How does a small antibody hold a surface on which oily and charged groups lie side by side? That was the problem posed by a DUF1878 family protein from Bacillaceae, whose helices and loops presented leucines and tyrosines among lysines and glutamates. Covering hydrocarbon is generally rewarding, but taking water away from a charge is costly unless a polar partner replaces it.

The target sequence was: MEAIHKRLDKIEFHMRLLAKMKEEGEYPFYRMVIEQGLTEEELIEVYKLCAEVNKKMHEQVEEGLLSRSSLLTHFVGMLNIKLDPLSTIRAIQAQEKLYQELMETLLKVSPYR

The starting binder, a nanobody, was: EVQLVESGGGLVQPGGSLTLSCAASGFTVSDASMAWYRQAPGKKRELVAFIHAIGVIEYMDSVKGRFTISRDNAKNSVYLQMNSLRAEDTAVYYCAADVPSRKGFSWGQGTLVTVSS

In silico complex, binder last:
């Protein structure tokens, strides 16, 4: 118990150092995952959310009924509570080319403009 | 220098199977998100399958259950197993990589898949 706690403290410190080494950050979203303490499962769920909202965006575009605010409401409403929505949108936009268009679309909604 | 080389395309009958390979160099596939796209004549290039560096996989609806994306880190390669092929799967298939140090996707030159009786 005590030995395990000290090991976890050392691992957490090393993770903070690694995040600093990546601060100029080819991986700004992974940095957020580390700093906010997301598990692998939580990260997977964020990517699943991105995929779901991205699919909804493309369906709306095909129908000619794009609603940026409905997409943002869906994303923010389902986003892991450990993650700040605006910071997360910007970090994913910078890191994940698959979701750049989606994140750009979300950033066009009034509170983030 | 990032390079992606697709192989395994060819002519196959409806209901048949084909495995596409993508050999990567200049980066480690496990550090990148990898994708297969396809482009049929007269159509826009479309995403077929996507695998994030962390292993999350997405498929377009029409290939779900028929196609499987995978990677082999030892060979630094990505694969697309295509089963139950249909005429509408006929296209040039492209391997793509989201390499963090690069703008946009890096693309291979493509491999042709023709599904015909």
């Amino acid at each position: 118990m005590e030995a395990i706690h000290k090991r976890l403290d050392k691992i957490e410190f090393h993770m903070r150092l690694l995040a600093k080494m990546k601060e100029e950050g080819e991986y700004p979203f992974y940095r957020m995952v580390i700093e906010q303490g997301l598990t692998e499962e939580e990260l997977i769920e964020v990517y699943k959310l991105c995929a779901e909202v991205n699919k909804k965006m493309h369906e709306q575009v095909e129908e000619g009924l794009l609603s940026r605010s409905s997409l943002l409401t869906h994303f923010v409403g389902m986003l892991n509570i450990k993650l700040d929505p605006l910071s997360t949108i910007r970090a994913i936009q910078a890191q994940e080319k698959l979701y750049q268009e989606l994140m750009e679309t979300l950033l066009k909604v009034s509170p983030y403009r | 220098e990032v390079q992606l080389v697709e192989s395994g395309g060819g002519l196959v009958q409806p209901g048949g199977s084909l495995t596409l390979s993508c050999a990567a160099s200049g980066f480690t596939v496990s550090d990148a998100s990898m994708a297969w796209y396809r482009q049929a004549p007269g159509k826009k290039r479309e995403l077929v399958a996507f695998i994030h560096a962390i292993g999350v996989i997405e498929y377009m609806d029409s290939v779900k259950g028929r196609f499987t994306i995978s990677r082999d880190n030892a060979k630094n390669s990505v694969y697309l197993q295509m089963n139950s092929l249909r005429a509408e799967d006929t296209a040039v298939y492209y391997c793509a990589a989201d390499v963090p140090s690069r703008k946009g996707f890096s693309w291979g030159q493509g491999t042709l898949v023709t599904v015909s009786s």

All structures and outcomes here were predicted by a model, and none was tested by experiment. At each step, a script made substitutions in the best design so far, the incumbent. Numbering ran sequentially along each chain, with no antibody scheme, and the binder's three recognition loops were CDR1, CDR2 and CDR3.

## Step 1: Asp98Trp

We began with Asp98Trp in CDR3. The aspartate lay against the target's Lys97, forming a salt bridge with it and a hydrogen bond to its backbone, but also sat near the like-charged Glu96. The calculation strongly disfavored the substitution. No reliable binding geometry emerged, so the reason had to be inferred: losing the lysine pairing probably outweighed any relief from repulsion.

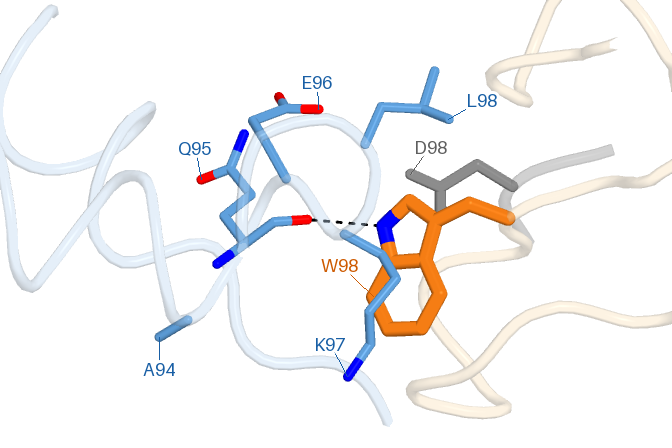
Asp98Trp is shown beside target Glu96, Lys97 and Leu98, with the old side chain gray, the new one orange and the target's residues blue. In every panel, a dashed line is a polar contact in that particular model; the text follows the consensus of the predictions, so the two can differ.

## Step 2: Phe50Met/Arg102Gly/Gly104Arg

Next came Phe50Met/Arg102Gly/Gly104Arg. In CDR2, Phe50 rested on target Leu98; in CDR3, Arg102 made a backbone hydrogen bond to target Lys97, which Gly104 merely grazed. This combination was disfavored. The model could not place the variant with confidence, and the blame could not be pinned on any one substitution.

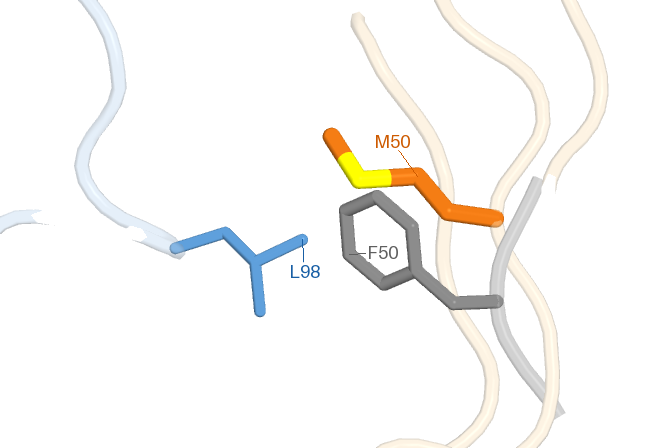
Phe50Met is shown with target Leu98.

## Step 3: Asp98Thr/Pro100Asp/Arg102Gln

Asp98Thr/Pro100Asp/Arg102Gln reworked CDR3, where Asp98 and Arg102 engaged target Lys97 and Pro100 leaned on target Tyr27. The result was heavily disfavored, and its position on the target was uncertain. Removing a salt bridge together with a loop-stiffening proline could have been responsible, though these effects were not separated.

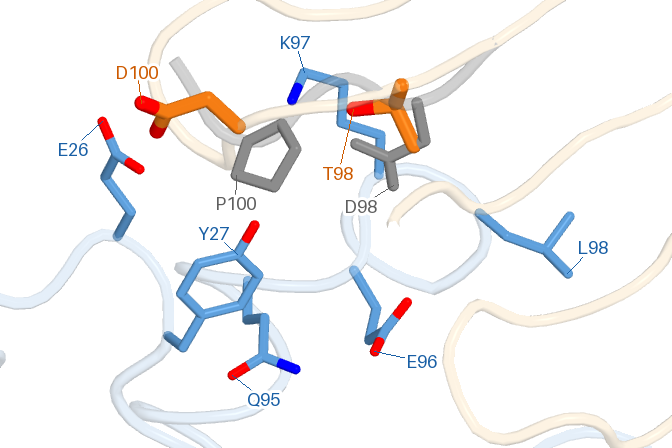
Asp98Thr and Pro100Asp appear near target Glu26, Tyr27, Glu96 and Lys97, with the variant laid onto the earlier design's pose.

## Step 4: Gly104Thr

Gly104Thr added a side chain to a CDR3 residue that only brushed target Lys97. The calculation disfavored it and gave no trustworthy complex. Glycine allows backbone shapes that other residues resist, so the loop may have needed that freedom, a reading also compatible with step 2.

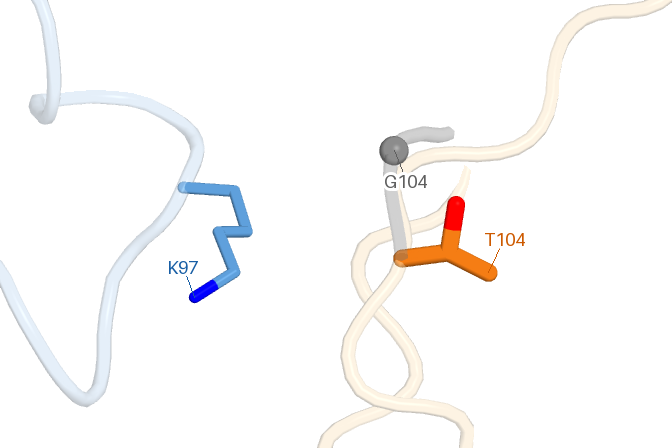
Gly104Thr is drawn beside target Lys97.

## Step 5: Ala53Leu

In CDR2, Ala53Leu enlarged a residue that scarcely reached target Tyr30. This was strongly favored, and the variant became the incumbent. The leucine nestled against target Lys20, Tyr27 and Tyr30, plausibly filling space that a methyl group left open. Elsewhere, binder Ser30 gained a backbone hydrogen bond to target Lys20, binder Asp31 a salt bridge to Lys22, and binder Ile54 contact with Arg16, so the benefit may have spread beyond one position.

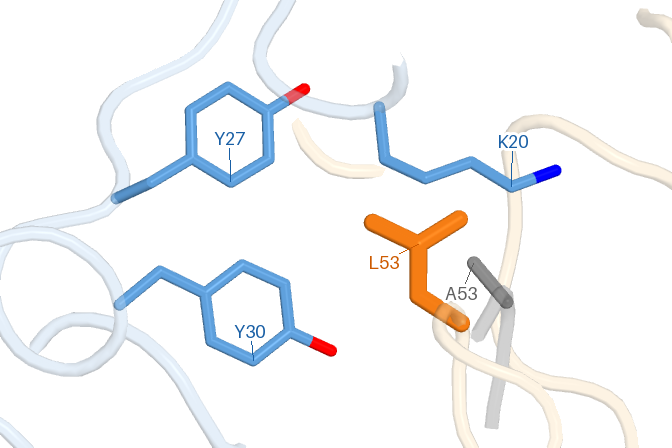
Ala53Leu appears among target Lys20, Tyr27 and Tyr30, with the old binder laid onto the new pose.

## Step 6: Phe50Arg

With Leu53 carried forward, Phe50Arg replaced the ring that met target Leu98. It was sharply disfavored by the calculation. There was no dependable structure to inspect, but a leucine offers nothing to compensate a positive charge, which probably made arginine a poor neighbor.

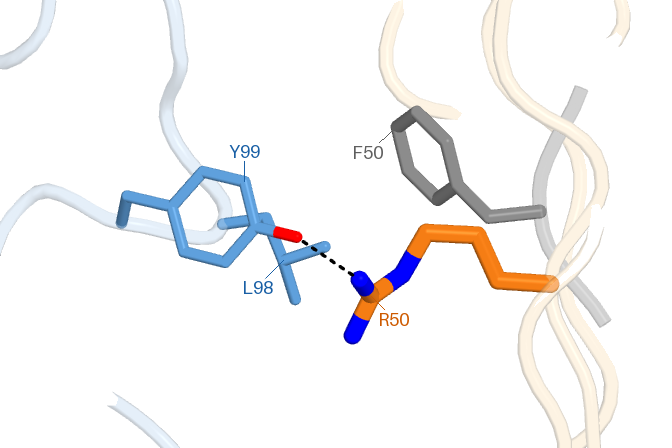
Phe50Arg is shown near target Leu98 and Tyr99.

## Step 7: Asp98Trp

Asp98Trp then returned, this time alongside Leu53. The aspartate still held target Lys97 through packing, a salt bridge and a hydrogen bond to its backbone. Once more the substitution was strongly disfavored, and the binding mode was unresolved. Apparently the improved CDR2 could not make up for disturbing this part of CDR3.

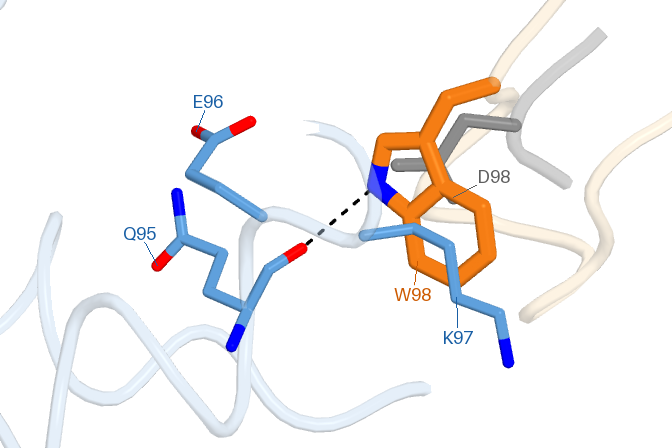
Asp98Trp is drawn with target Gln95, Glu96 and Lys97.

## Step 8: His52Tyr

His52Tyr exchanged one ring for another in CDR2, where histidine lay against target Tyr47. The calculation favored it by a wide margin, and Tyr52 joined Leu53 in the incumbent. Tyrosine kept the Tyr47 contact and also reached target Tyr99, touching it and forming a hydrogen bond. That longer, hydroxyl-tipped reach seemingly outweighed losses nearby: binder Ile54 gave up its contact with target Arg16 and its backbone hydrogen bond to Tyr30, and binder Val56 left Tyr47.

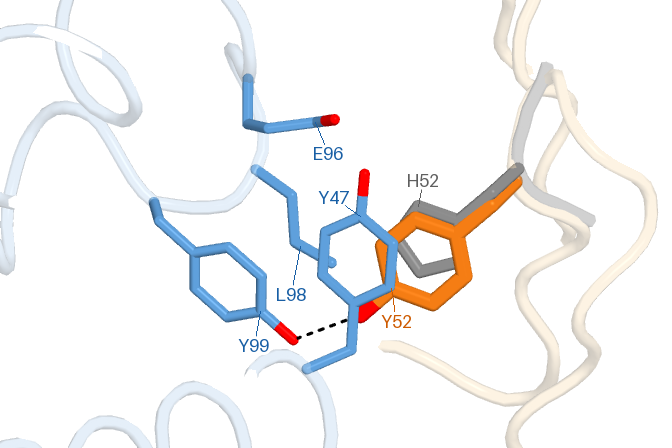
His52Tyr appears with target Tyr47, Glu96, Leu98 and Tyr99.

## Step 9: Val56Ile

Val56Ile added a carbon to a CDR2 side chain touching target Ile44. The calculation was essentially indifferent, so valine stayed. Isoleucine spanned target Leu43, Ile44 and Tyr47, but binder Ile54 lost Tyr30 and Leu43 while regaining Arg16. The packing seemed to have been redistributed with little net gain.

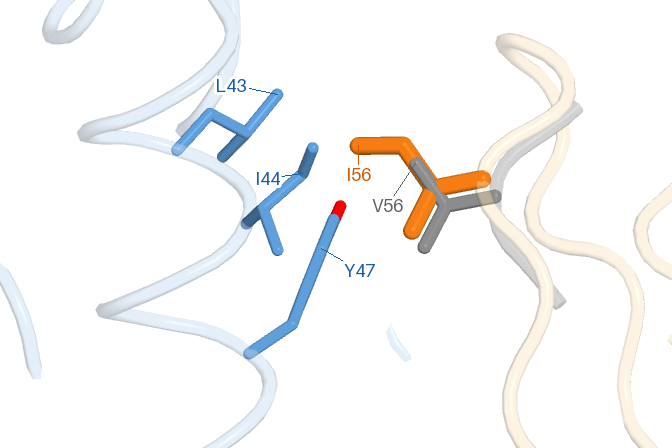
Val56Ile is shown against target Leu43, Ile44 and Tyr47.

## Step 10: Phe50Thr

Phe50Thr put a small polar residue in place of the ring on target Leu98. It proved strongly disfavored. Threonine still touched Leu98, but binder Leu53 lost target Tyr27, and binder Ile54 lost its packing with Tyr30 and Leu43. New contacts, including binder Lys44 with target Glu62, did not compensate. Taken with the arginine and methionine variants, this suggested that the broad aromatic ring helped seat CDR2.

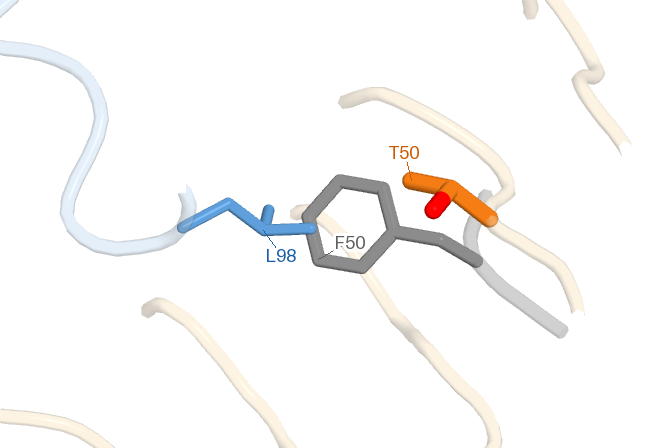
Phe50Thr is drawn next to target Leu98.

## Step 11: Tyr52Pro

Tyr52Pro replaced the side chain that contacted target Tyr47 and Tyr99 and hydrogen-bonded to the latter. The calculation heavily disfavored this. Proline made no persistent contact, and the links from binder Ser30 and Leu53 to target Lys20 vanished, as did the salt bridge from binder Asp31 to Lys22. Besides removing the aromatic ring, proline may have distorted the loop.

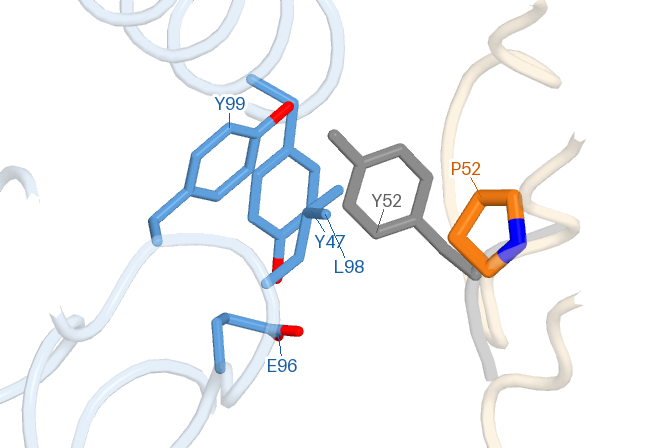
Tyr52Pro appears near target Tyr47, Glu96, Leu98 and Tyr99.

## Step 12: Ile54Leu

Ile54Leu moved a methyl branch in a CDR2 residue lodged against target Leu17, Tyr30 and Leu43. The isomer was strongly disfavored. Leucine retained Leu17 and Tyr30 but missed Leu43. Shape evidently mattered, although so modest a change in contacts did not fully explain so large a penalty.

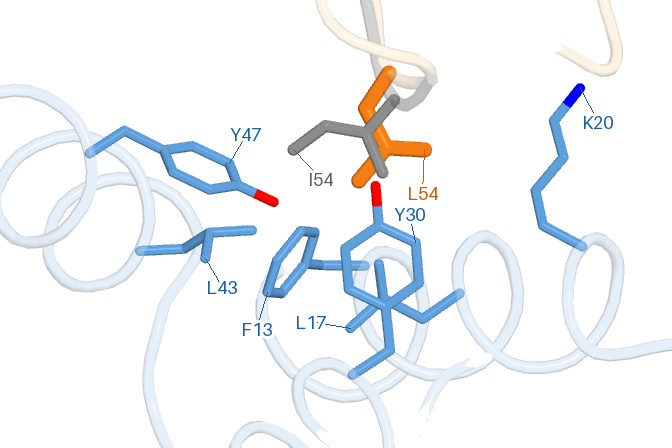
Ile54Leu is shown among target Phe13, Leu17, Lys20, Tyr30, Leu43 and Tyr47.

## Step 13: Ser30Asp

Over in CDR1, Ser30Asp altered a residue with a backbone hydrogen bond to target Lys20. It was neither favored nor disfavored to any clear degree, and the incumbent stood. Aspartate preserved that bond and added a salt bridge to the same lysine. Perhaps the attraction only repaid the cost of partly dehydrating the charges.

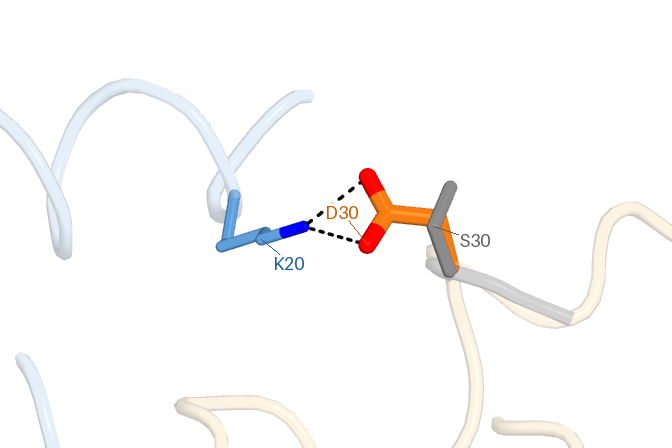
Ser30Asp is drawn with target Lys20.

## Step 14: Phe105Gln

Phe105Gln exchanged the CDR3 ring lying across target Lys97 and Leu98 for an amide. By a large margin, the calculation disfavored it. Glutamine only skimmed Lys97, and binder Leu53 lost target Tyr27. The ring had probably covered both the leucine and the hydrocarbon stem of the lysine, a job ill suited to a polar group.

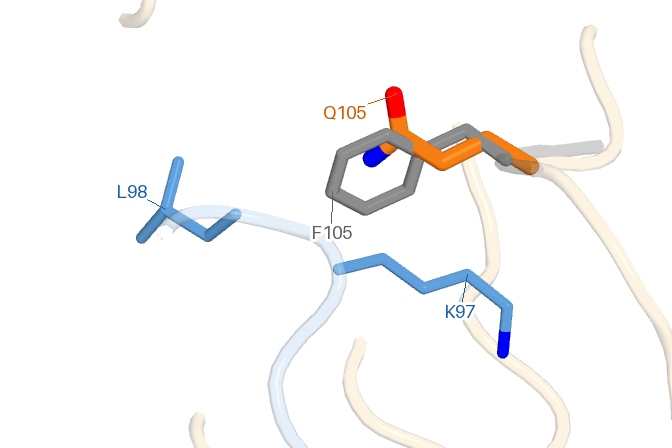
Phe105Gln appears beside target Lys97 and Leu98.

## Step 15: Asp31Trp

Asp31Trp changed the CDR1 residue that formed a salt bridge with target Lys22. This variant was strongly disfavored. Tryptophan found no lasting partner on the target, so the binder had apparently traded a charge pair for bulk it could not use.

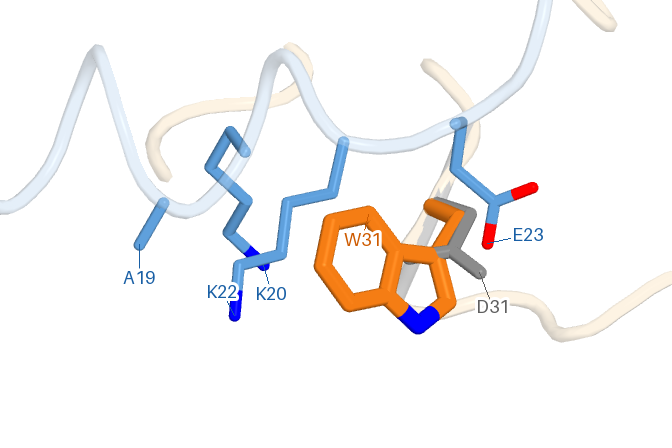
Asp31Trp is shown near target Ala19, Lys20, Lys22 and Glu23.

## Step 16: Ser30Asp/Leu53Val/Val56Ile

Ser30Asp/Leu53Val/Val56Ile involved both CDR1 and CDR2. Ser30 had its backbone hydrogen bond to target Lys20, Leu53 touched target Lys20, Tyr27 and Tyr30, and Val56 met target Ile44. The calculation favored the combination, which became the incumbent.

Asp30 added the salt bridge to Lys20, Val53 kept the leucine's partners, and Ile56 extended to target Leu43 and Tyr47. Backbone hydrogen bonds appeared from binder Asp31 to target Tyr27 and from binder Ile54 to Arg16, and binder Tyr52 reached Glu96, though Ile54 lost Leu43. Ser30Asp and Val56Ile had each been neutral alone, and Leu53Val was never tried alone. The smaller valine may have let its neighbors settle, but the credit belonged to the set.

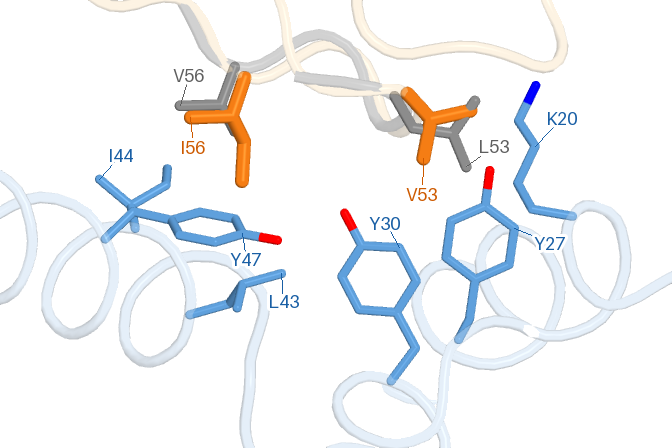
Leu53Val and Val56Ile appear with target Lys20, Tyr27, Tyr30, Leu43, Ile44 and Tyr47.

## The design and its target

The best design overall came from step 16. It carried Ser30Asp/His52Tyr/Ala53Val/Val56Ile, was strongly favored over the start, and had a confidently predicted interface.

Its sequence was: EVQLVESGGGLVQPGGSLTLSCAASGFTVDDASMAWYRQAPGKKRELVAFIYVIGIIEYMDSVKGRFTISRDNAKNSVYLQMNSLRAEDTAVYYCAADVPSRKGFSWGQGTLVTVSS

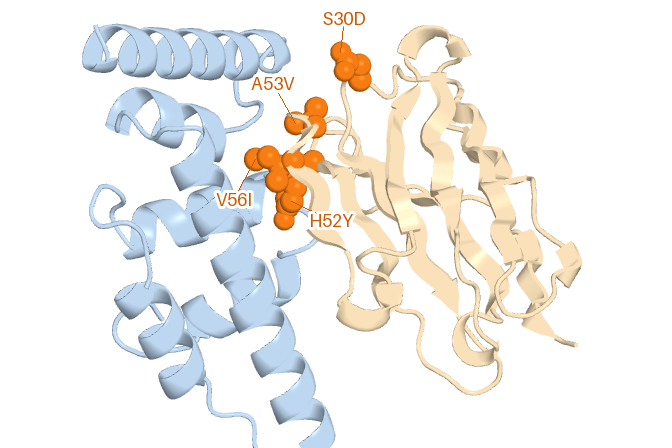
The whole final complex is shown with the target pale blue, the binder pale orange and the side chains that differ from the start as orange spheres.

So what did this target want? In CDR2, the predictions favored closely fitted, largely nonpolar side chains: Phe50 on target Leu98, Tyr52 reaching target Tyr47 and Tyr99, and an aliphatic residue larger than alanine at 53 against target Lys20, Tyr27 and Tyr30. They preferred isoleucine to leucine at 54, beside target Leu17 and Tyr30, and accepted valine or isoleucine at 56.

Around that patch, they favored acids facing the target's lysines, with binder Asp31 at Lys22 and Asp98 at Lys97, while an acid at 30 brought no clear gain alone. They also favored keeping binder Phe105 over target Lys97 and Leu98, near the backbone hydrogen bonds from binder Val99 and Arg102 to that lysine.

The things to avoid, by the same predictions, were polar replacements for the rings at binder positions 50 and 105, tryptophan in place of the acids at 31 and 98, proline at 52, and threonine in place of Gly104.